User: The target is a HIRAN domain-containing protein from Azospirillum argentinense: MFEFAILAWKIDYSFTSNPGRFARGPYEEYQHLEVITRLVRPVRHAGKTVTVVLLGKRGTDAILNAPERSADTAPHVGTLTMRGEHRQYLGALPATAVWGLVAALGADKVRAITMNGTALSRGSASIHWISFTDALEPDEDPA

The starting binder is a nanobody: EVQLVESGGGVVQPGGSLRLSCVASRITIGNNVIAWYRQTPGNQRDWLATIAQRRSPEYADSVKGRFTVSRDNAKNTVYLQMNSLRPEDTALYYCRDEINSYWGQGTLVTVSS

Co-folded model of the target and the binder:
């Protein structure tokens, strides 16, 4: 379990016609939400700055309704890299979810990110669960 | 579906250079986020570099200053220029579409004295 406090964020958006033979449709969107965070848990990594990059993916039905992957490829939502000074989460969400997050961030209603996935191996983890909340759970050491 | 095909791997001596190519179909690489990874036997794939629209490329500390990612939109191709190669750079190199979660097949780089 990884837990992050949000420090700052920015959004880059572009809307583009697709003039080439490589395009799958006449238009494409590009959404790049960058969230600057401080890791809170696990404690051995606490205090480190981590950039959470959230990319908007078009075609939500195709993502959500895709057939189950083979036994060798468990589904995951992104990669967390905690190696040295380069610390980054890189993953994609449905484009509509990215806009919902931008609105919630702008309204100060999302202040924390939590993730779960594989253990860090060579400084990286595959993440299969990501959540956005208004606050981190307090560090409960009962008085 | 999205296809990514890596090429340009081979055997090179320490201190040498190679340029890897990742040719894409069914996406426009100029409107995408493409990353390079490498894998050694028994390990998971390690992130190396990312190229995205309207942003400076990002690099893992282990390759910063030696590797350069670039793209050619007309060829729908992303490149990884690898300089000052070391024996520890020996690996299978992959490109990945970070938006759609597709991997290429990989290209082998061997750095041997």
């Amino acid at each position: 379990m990884f837990e992050f406090a949000i420090l700052a964020w920015k959004i880059d958006y572009s809307f583009t016609s697709n003039p080439g033979r490589f395009a799958r449709g006449p238009y494409e969107e590009y959404q790049h939400l960058e969230v600057i965070t401080r890791l809170v848990r696990p404690v051995r990594h606490a205090g480190k700055t981590v950039t959470v990059v959230l990319l908007g993916k078009r075609g939500t039905d195709a993502i959500l309704n895709a057939p189950e992957r083979s036994a060798d490829t468990a589904p995951h939502v992104g990669t967390l890299t905690m190696r040295g000074e380069h610390r980054q989460y890189l993953g994609a969400l449905p484009a509509t979810a990215v806009w919902g997050l931008v609105a919630a961030l702008g309204a100060d209603k999302v202040r924390a990110i939590t993730m779960n996935g594989t253990a860090l191996s060579r400084g990286s983890a595959s993440i299969h669960w990501i959540s956005f909340t208004d606050a981190l759970e307090p560090d409960e050491d009962p008085a | 579906e999205v296809q990514l095909v890596e090429s340009g791997g081979g055997v090179v001596q320490p201190g040498g250079s190679l340029r890897l190519s990742c040719v894409a179909s069914r996406i426009t690489i100029g409107n995408n986020v493409i990353a390079w990874y490498r894998q050694t036997p028994g390990n998971q794939r390690d992130w190396l570099a990312t190229i995205a629209q309207r942003r400076s490329p990002e690099y893992a500390d282990s390759v910063k200053g030696r590797f350069t990612v670039s793209r050619d939109n007309a060829k729908n191709t992303v490149y990884l220029q690898m300089n000052s190669l070391r024996p520890e750079d020996t690996a299978l190199y992959y490109c990945r579409d970070e938006i759609n979660s597709y991997w290429g097949q990989g290209t082998l780089v061997t750095v041997s004295s």

Where does it sit?

Expert: Binder CDR1 lies against target F22, R24, E28 and Y30, CDR2 reaches target D12, H32 and E34, and CDR3 rests on target L55, K57 and L90. The framework meets target E85, H86 and R122. Numbering is sequential along each chain, with no antibody scheme. Every structure and binding effect described here is computed rather than measured.

User: The first candidate has N31→W, V33→I and R55→L. Binder N31 hydrogen-bonds to target E28, V33 lies against target Y30 and L55, and R55 forms salt bridges with target D12 and E34. How would you characterise the effect?

Expert: Unfavourable: predicted binding suffers, and the start remains the parent sequence, the best so far, on which candidates are built. No reliable pose emerges. Leucine cannot pair with the target's acids, a plausible cost, though no mutation is isolated.

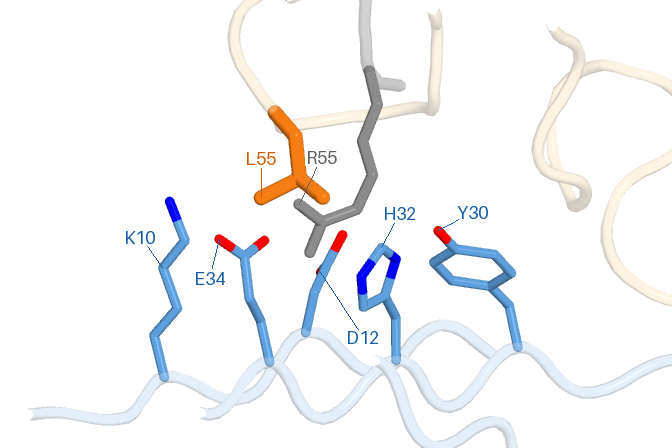
R55→L is shown near target K10, D12, H32 and E34, with the old side chain gray, the new one orange and target residues blue. In every panel, a dashed line is a polar contact in that particular model; the description keeps to bonds found in a majority of the models.

User: Suppose R55→L comes with V33→L and I99→V instead. Binder I99 touches target L55 and K57. Would the complex be more or less stable?

Expert: Less stable, by prediction, so the parent sequence stays. The binder's placement is uncertain. The lost arginine is again a suspect, but reshaping two hydrophobic contacts could also matter.

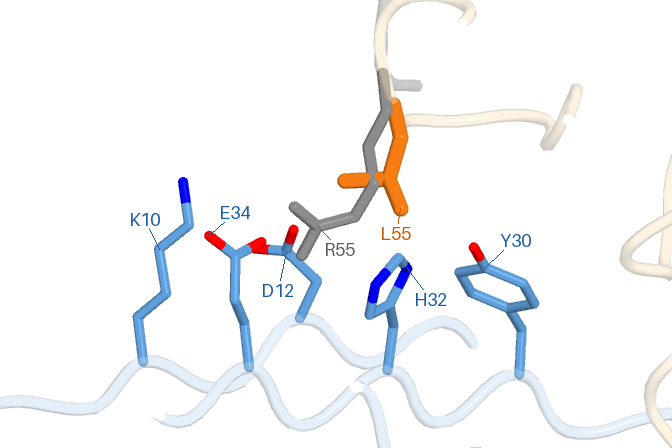
R55→L is laid onto the parent's pose beside target D12, H32 and E34.

User: Binder A52 grazes target Y30, Q53 touches that ring and hydrogen-bonds to target S14, and S56 has no steady partner. Does combining A52→L, Q53→S and S56→P improve binding?

Expert: No, predicted binding is worse, and the candidate is dropped. There is no dependable pose to read. Serine may be too short to replace glutamine, or leucine may fit poorly.

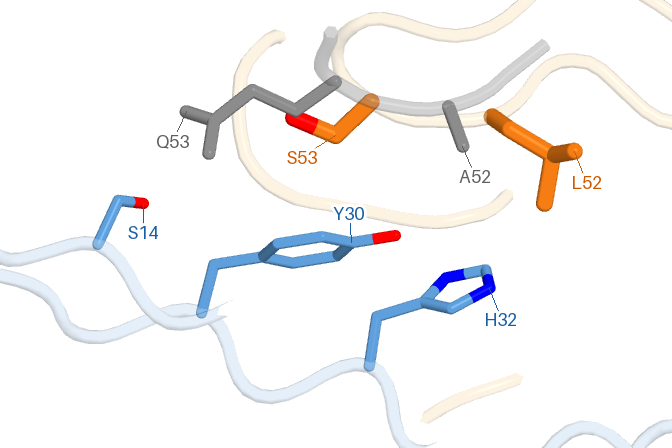
Q53→S and A52→L appear with target S14, Y30 and H32.

User: Binder E98 rests against target L90. Estimate whether E98→V improves, impairs or maintains binding.

Expert: It likely improves predicted binding, and joins the parent sequence. V98 contacts target L55 as well as L90, probably suiting these leucines better than a charge that needs water. Elsewhere, binder T28 gains a hydrogen bond to the target A23 backbone and binder Y37 one to target T79, while binder R26 stops packing against target R24.

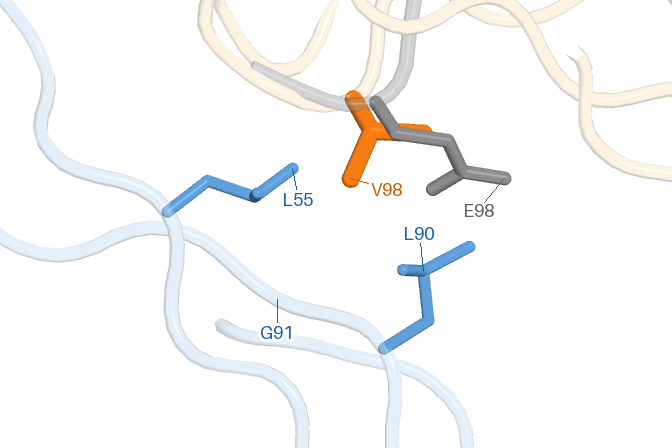
E98→V is shown with target L55, L90 and G91.

User: Binder N32 has no lasting target contact. Characterise the effect of N32→D.

Expert: Favourable: computed binding improves, and the mutation is kept. D32 has no lasting contact either, so contacts don't explain the gain. Attraction to target R24 and K57 is one possibility.

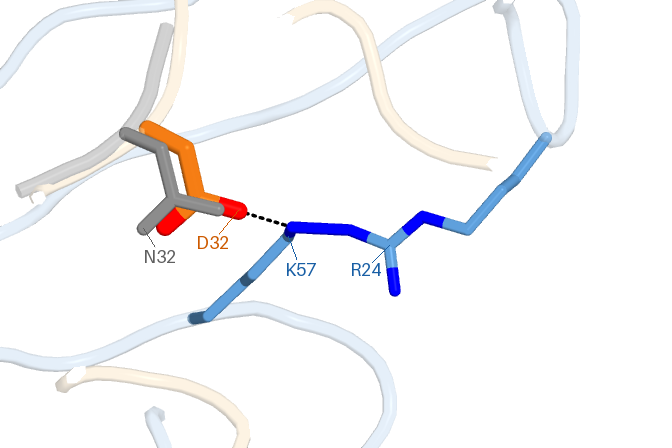
N32→D is shown with target R24 and K57.

User: Binder I27 skims target F22 and R24, while R55 bridges the target's acids and bonds to target H32. With I27→E and R55→H, would the complex be more or less stable?

Expert: Less stable in the model, so neither is kept. E27 forms a salt bridge with target R24, and H55 hydrogen-bonds to target D12, Y30 and H32. These apparently don't repay the lost salt bridges of arginine, although the glutamate may carry its own cost.

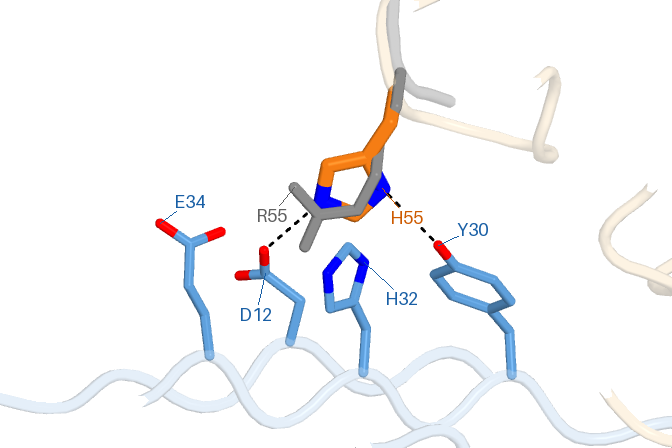
R55→H appears among target D12, Y30, H32 and E34.

User: Binder R26 makes a backbone hydrogen bond with target R24, and S101 brushes target E68. Do R26→H and S101→N, together with R55→L, improve binding?

Expert: No, predicted binding is far worse, and the parent sequence stands. No trustworthy pose results. Leucine again takes away the partner of target D12 and E34, though the other mutations may share the blame.

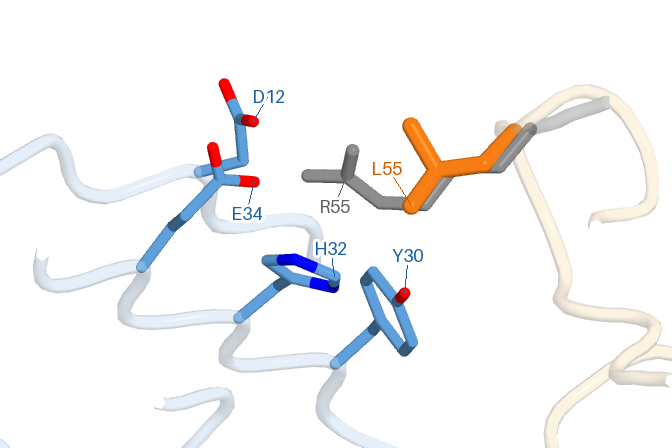
R55→L is drawn with target D12, Y30, H32 and E34.

User: Binder A35 lightly touches target L90, as R54 does target D12, Y13 and S14, and N100 target R24 and K57. What is your estimate for A35→G, R54→W and N100→D?

Expert: They are expected to impair binding severely, and are discarded. With no settled pose, the cause is unclear. Tryptophan might crowd the site, or glycine might loosen the binder's fold.

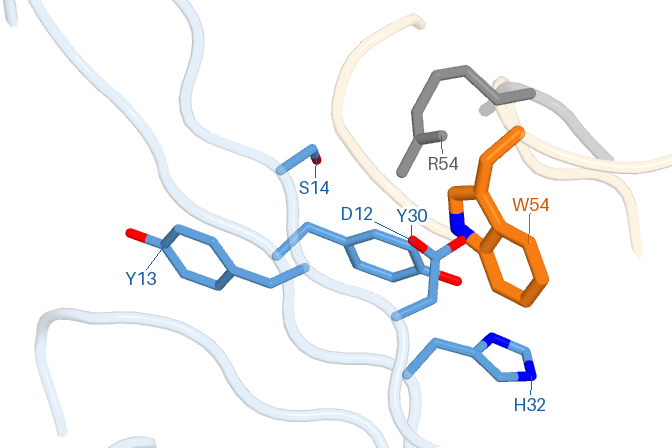
R54→W is laid onto the parent's pose near target D12, Y13 and S14.

User: Characterise D32→W, R55→S and Y59→Q together. Binder D32 lacks a steady partner, R55 pairs with target D12 and E34, and Y59 just reaches target H86.

Expert: Strongly unfavourable: predicted binding suffers greatly, so the parent sequence is unchanged. The binder cannot be placed reliably. Serine lacks arginine's reach and charge, and removing the helpful aspartate may add to the damage.

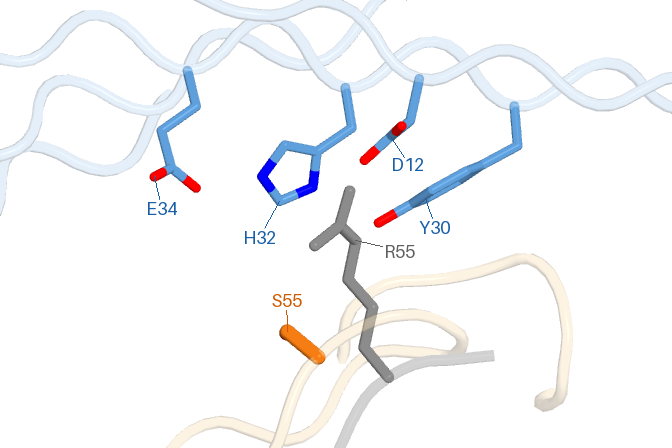
R55→S is shown with target D12, Y30, H32 and E34.

User: Binder R54 sits at the fringe of target D12, Y13 and S14, and N100 at that of target R24 and K57. Would R54→K with N100→L make the complex more or less stable?

Expert: Less stable, as computed, and both are dropped. K54 holds no steady contact, and L100 only grazes target R24, T60 and I63. Binder D46, V98 and W103 lose contacts with target S124, G91 and H76, respectively, suggesting that the binder shifts.

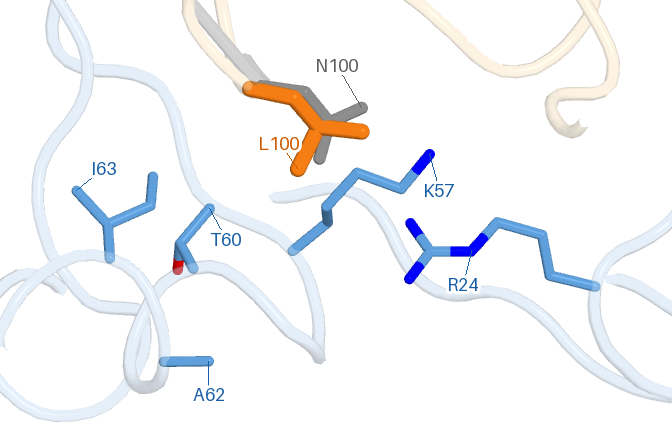
N100→L appears with target R24, K57, T60 and I63.

User: Binder T28 has only glancing contact with target N18, F22 and A23. Does T28→I improve binding?

Expert: No, it is predicted to be roughly neutral, so threonine stays. Isoleucine settles against those same residues, but the extra packing may only offset the loss of a polar hydroxyl.

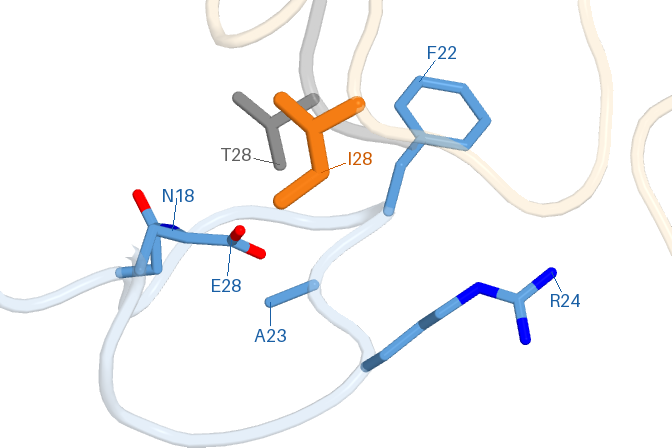
T28→I is shown with target N18, F22 and A23.

User: Binder Y102 makes no consistent target contact. Estimate the effect of Y102→F.

Expert: It likely maintains modelled binding, and is not adopted. F102 makes none either, so the hydroxyl seems dispensable. Binder D46 loses a salt bridge with target R83 at no evident cost.

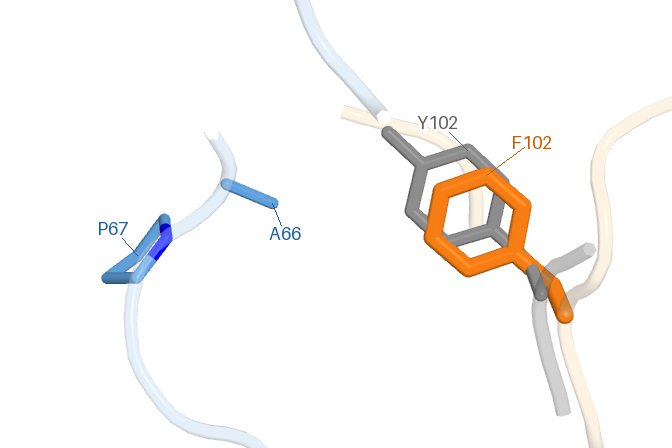
Y102→F is drawn with target A66 and P67.

User: Binder V98 nestles against target L55, L90 and G91, while Y102 has no partner. Characterise V98→D with Y102→W.

Expert: Very unfavourable: predicted binding falls sharply, and neither is retained. No credible pose is available. An acid beside the target's leucines is the likely problem, consistent with valine beating glutamate there, but the tryptophan is not tested alone.

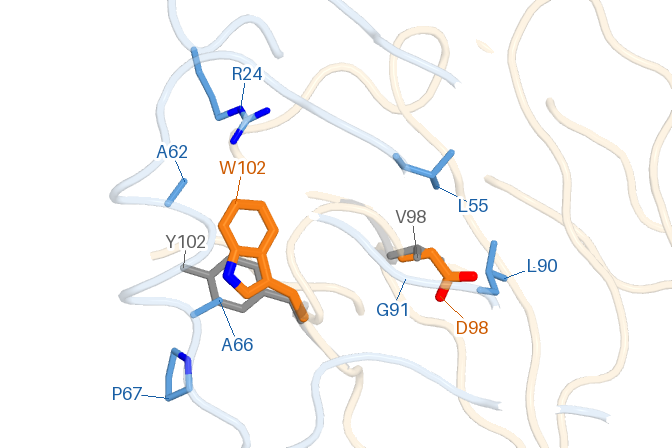
V98→D and Y102→W are laid onto the parent's pose with target L55, A66, P67, L90 and G91.

User: Binder Q53 lies on target Y30, S101 brushes target E68, and Y102 remains unengaged. With Q53→P, S101→M and Y102→V, would the complex be more or less stable?

Expert: More stable, by prediction, and all three enter the parent sequence. P53 still lies on target Y30, M101 reaches target L64 and A92, and V102 has no steady contact. Binder W103 loses its packing with target H76. Methionine's nonpolar contacts and a stiffer CDR2 could both help, but their shares cannot be separated.

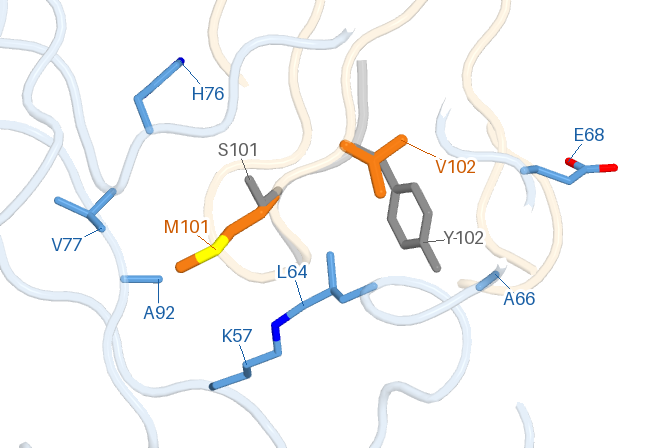
S101→M and Y102→V appear with target L64, E68, H76 and A92.

User: Binder A52 only grazes target Y30, and S56 has no regular contact. Does A52→Y with S56→P improve binding?

Expert: Yes, in the prediction, and both are carried forward. Y52 leans on target H32, perhaps filling space that alanine leaves empty. P56 has no regular contact but may steady the loop. It also appears in an earlier losing candidate, so its own value is uncertain.

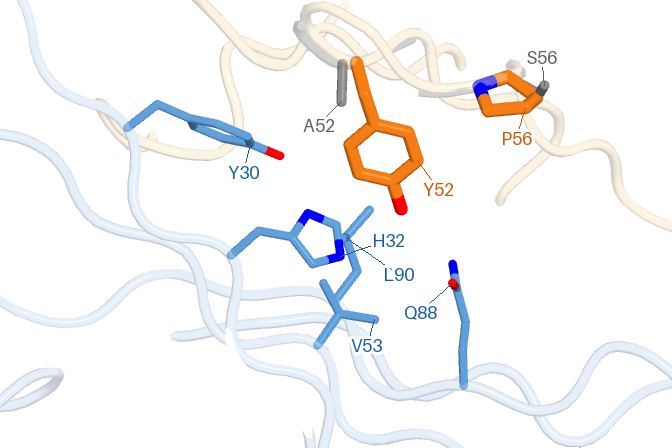
A52→Y and S56→P are shown with target Y30, H32 and Q88.

User: Binder R26 skims target F22 and R24, R96 skims target H76 and T79, and I99 presses on target Y30, L55 and K57. Estimate the effect of R26→S, R96→D and I99→P.

Expert: They are expected to impair binding greatly, so the parent sequence stays. S26 grazes target R24, D96 has no steady contact, and P99 keeps target L55 and K57 but loses Y30. Hydrogen bonds rearrange, with binder Y37 and D46 losing theirs to target T79 and S124 while others form. Proline or the charge reversal may distort CDR3.

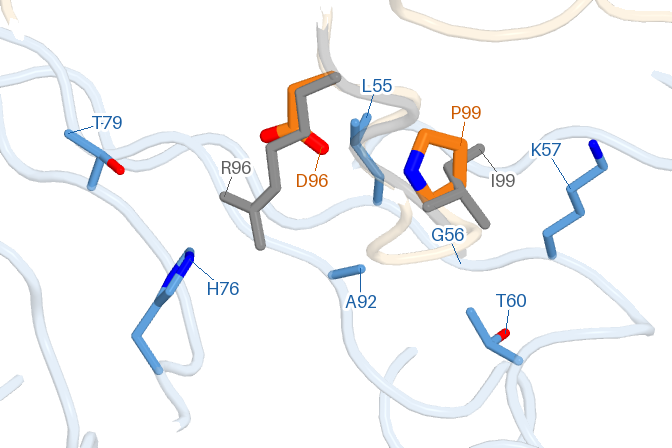
I99→P and R96→D appear with target L55, K57, H76 and T79.

User: Binder G30 has no stable contact with the target. Characterise G30→A.

Expert: Neutral: computed binding is essentially unaltered, and glycine stays. The added methyl seems to find nothing to touch, and binder T28 loses a hydrogen bond to target N18 without clear penalty.

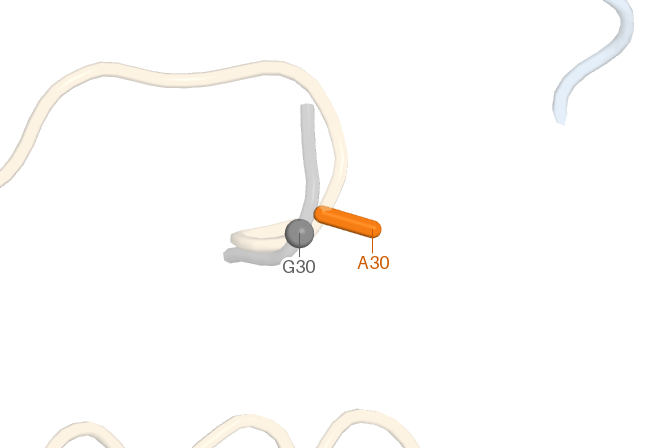
G30→A is shown with no target residue close enough to draw.

User: Binder T50 lightly touches target L90. Would T50→P make the complex more or less stable?

Expert: Much less stable in the model, so it is rejected. P50 keeps that light touch, but binder Y37 loses its bond to target T79, and binder E58 trades packing on target H86 for a bond to target Q88. Proline lacks a backbone NH and may disrupt the strand leading into CDR2.

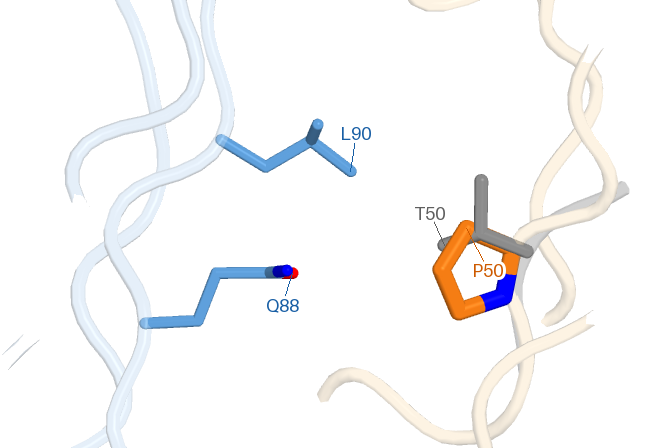
T50→P is drawn with target Q88 and L90.

User: Which design is best overall?

Expert: The one carrying N32→D, A52→Y, Q53→P, S56→P, E98→V, S101→M and Y102→V: EVQLVESGGGVVQPGGSLRLSCVASRITIGNDVIAWYRQTPGNQRDWLATIYPRRPPEYADSVKGRFTVSRDNAKNTVYLQMNSLRPEDTALYYCRDVINMVWGQGTLVTVSS

Its predicted binding is far better than the start's, and its interface is modelled with confidence.

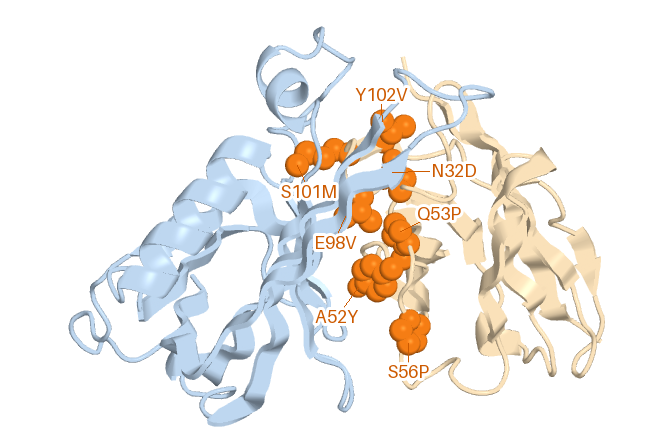
The final complex has the target pale blue, the binder pale orange and side chains that differ from the start as orange spheres.

User: What does this target want from a binder?

Expert: The predictions favour a hydrophobic centre, with binder V33, V98 and I99 covering target Y30, L55 and L90. Valine at 98 helps on its own, as does aspartate at 32, which forms a salt bridge with target K57 in the final model. They also favour arginine at binder 55, facing target D12 and E34. Every candidate replacing it fares worse, though always with other mutations present.

Binder Y52 on target H32, P53 on target Y30, and M101 are favoured as parts of combinations. Around them, binder N31, Y37 and D46 supply polar partners for target E28, T79 and R83, and binder W47 and W103 set aromatic rings against target H86 and H76.

The predictions argue against an acid at binder 98 and proline at 50, and more tentatively against proline at 99, an acid at 96, or replacing R54 and N100 together. Small nonpolar changes at binder 28, 30 and 102 bring no predicted gain on their own.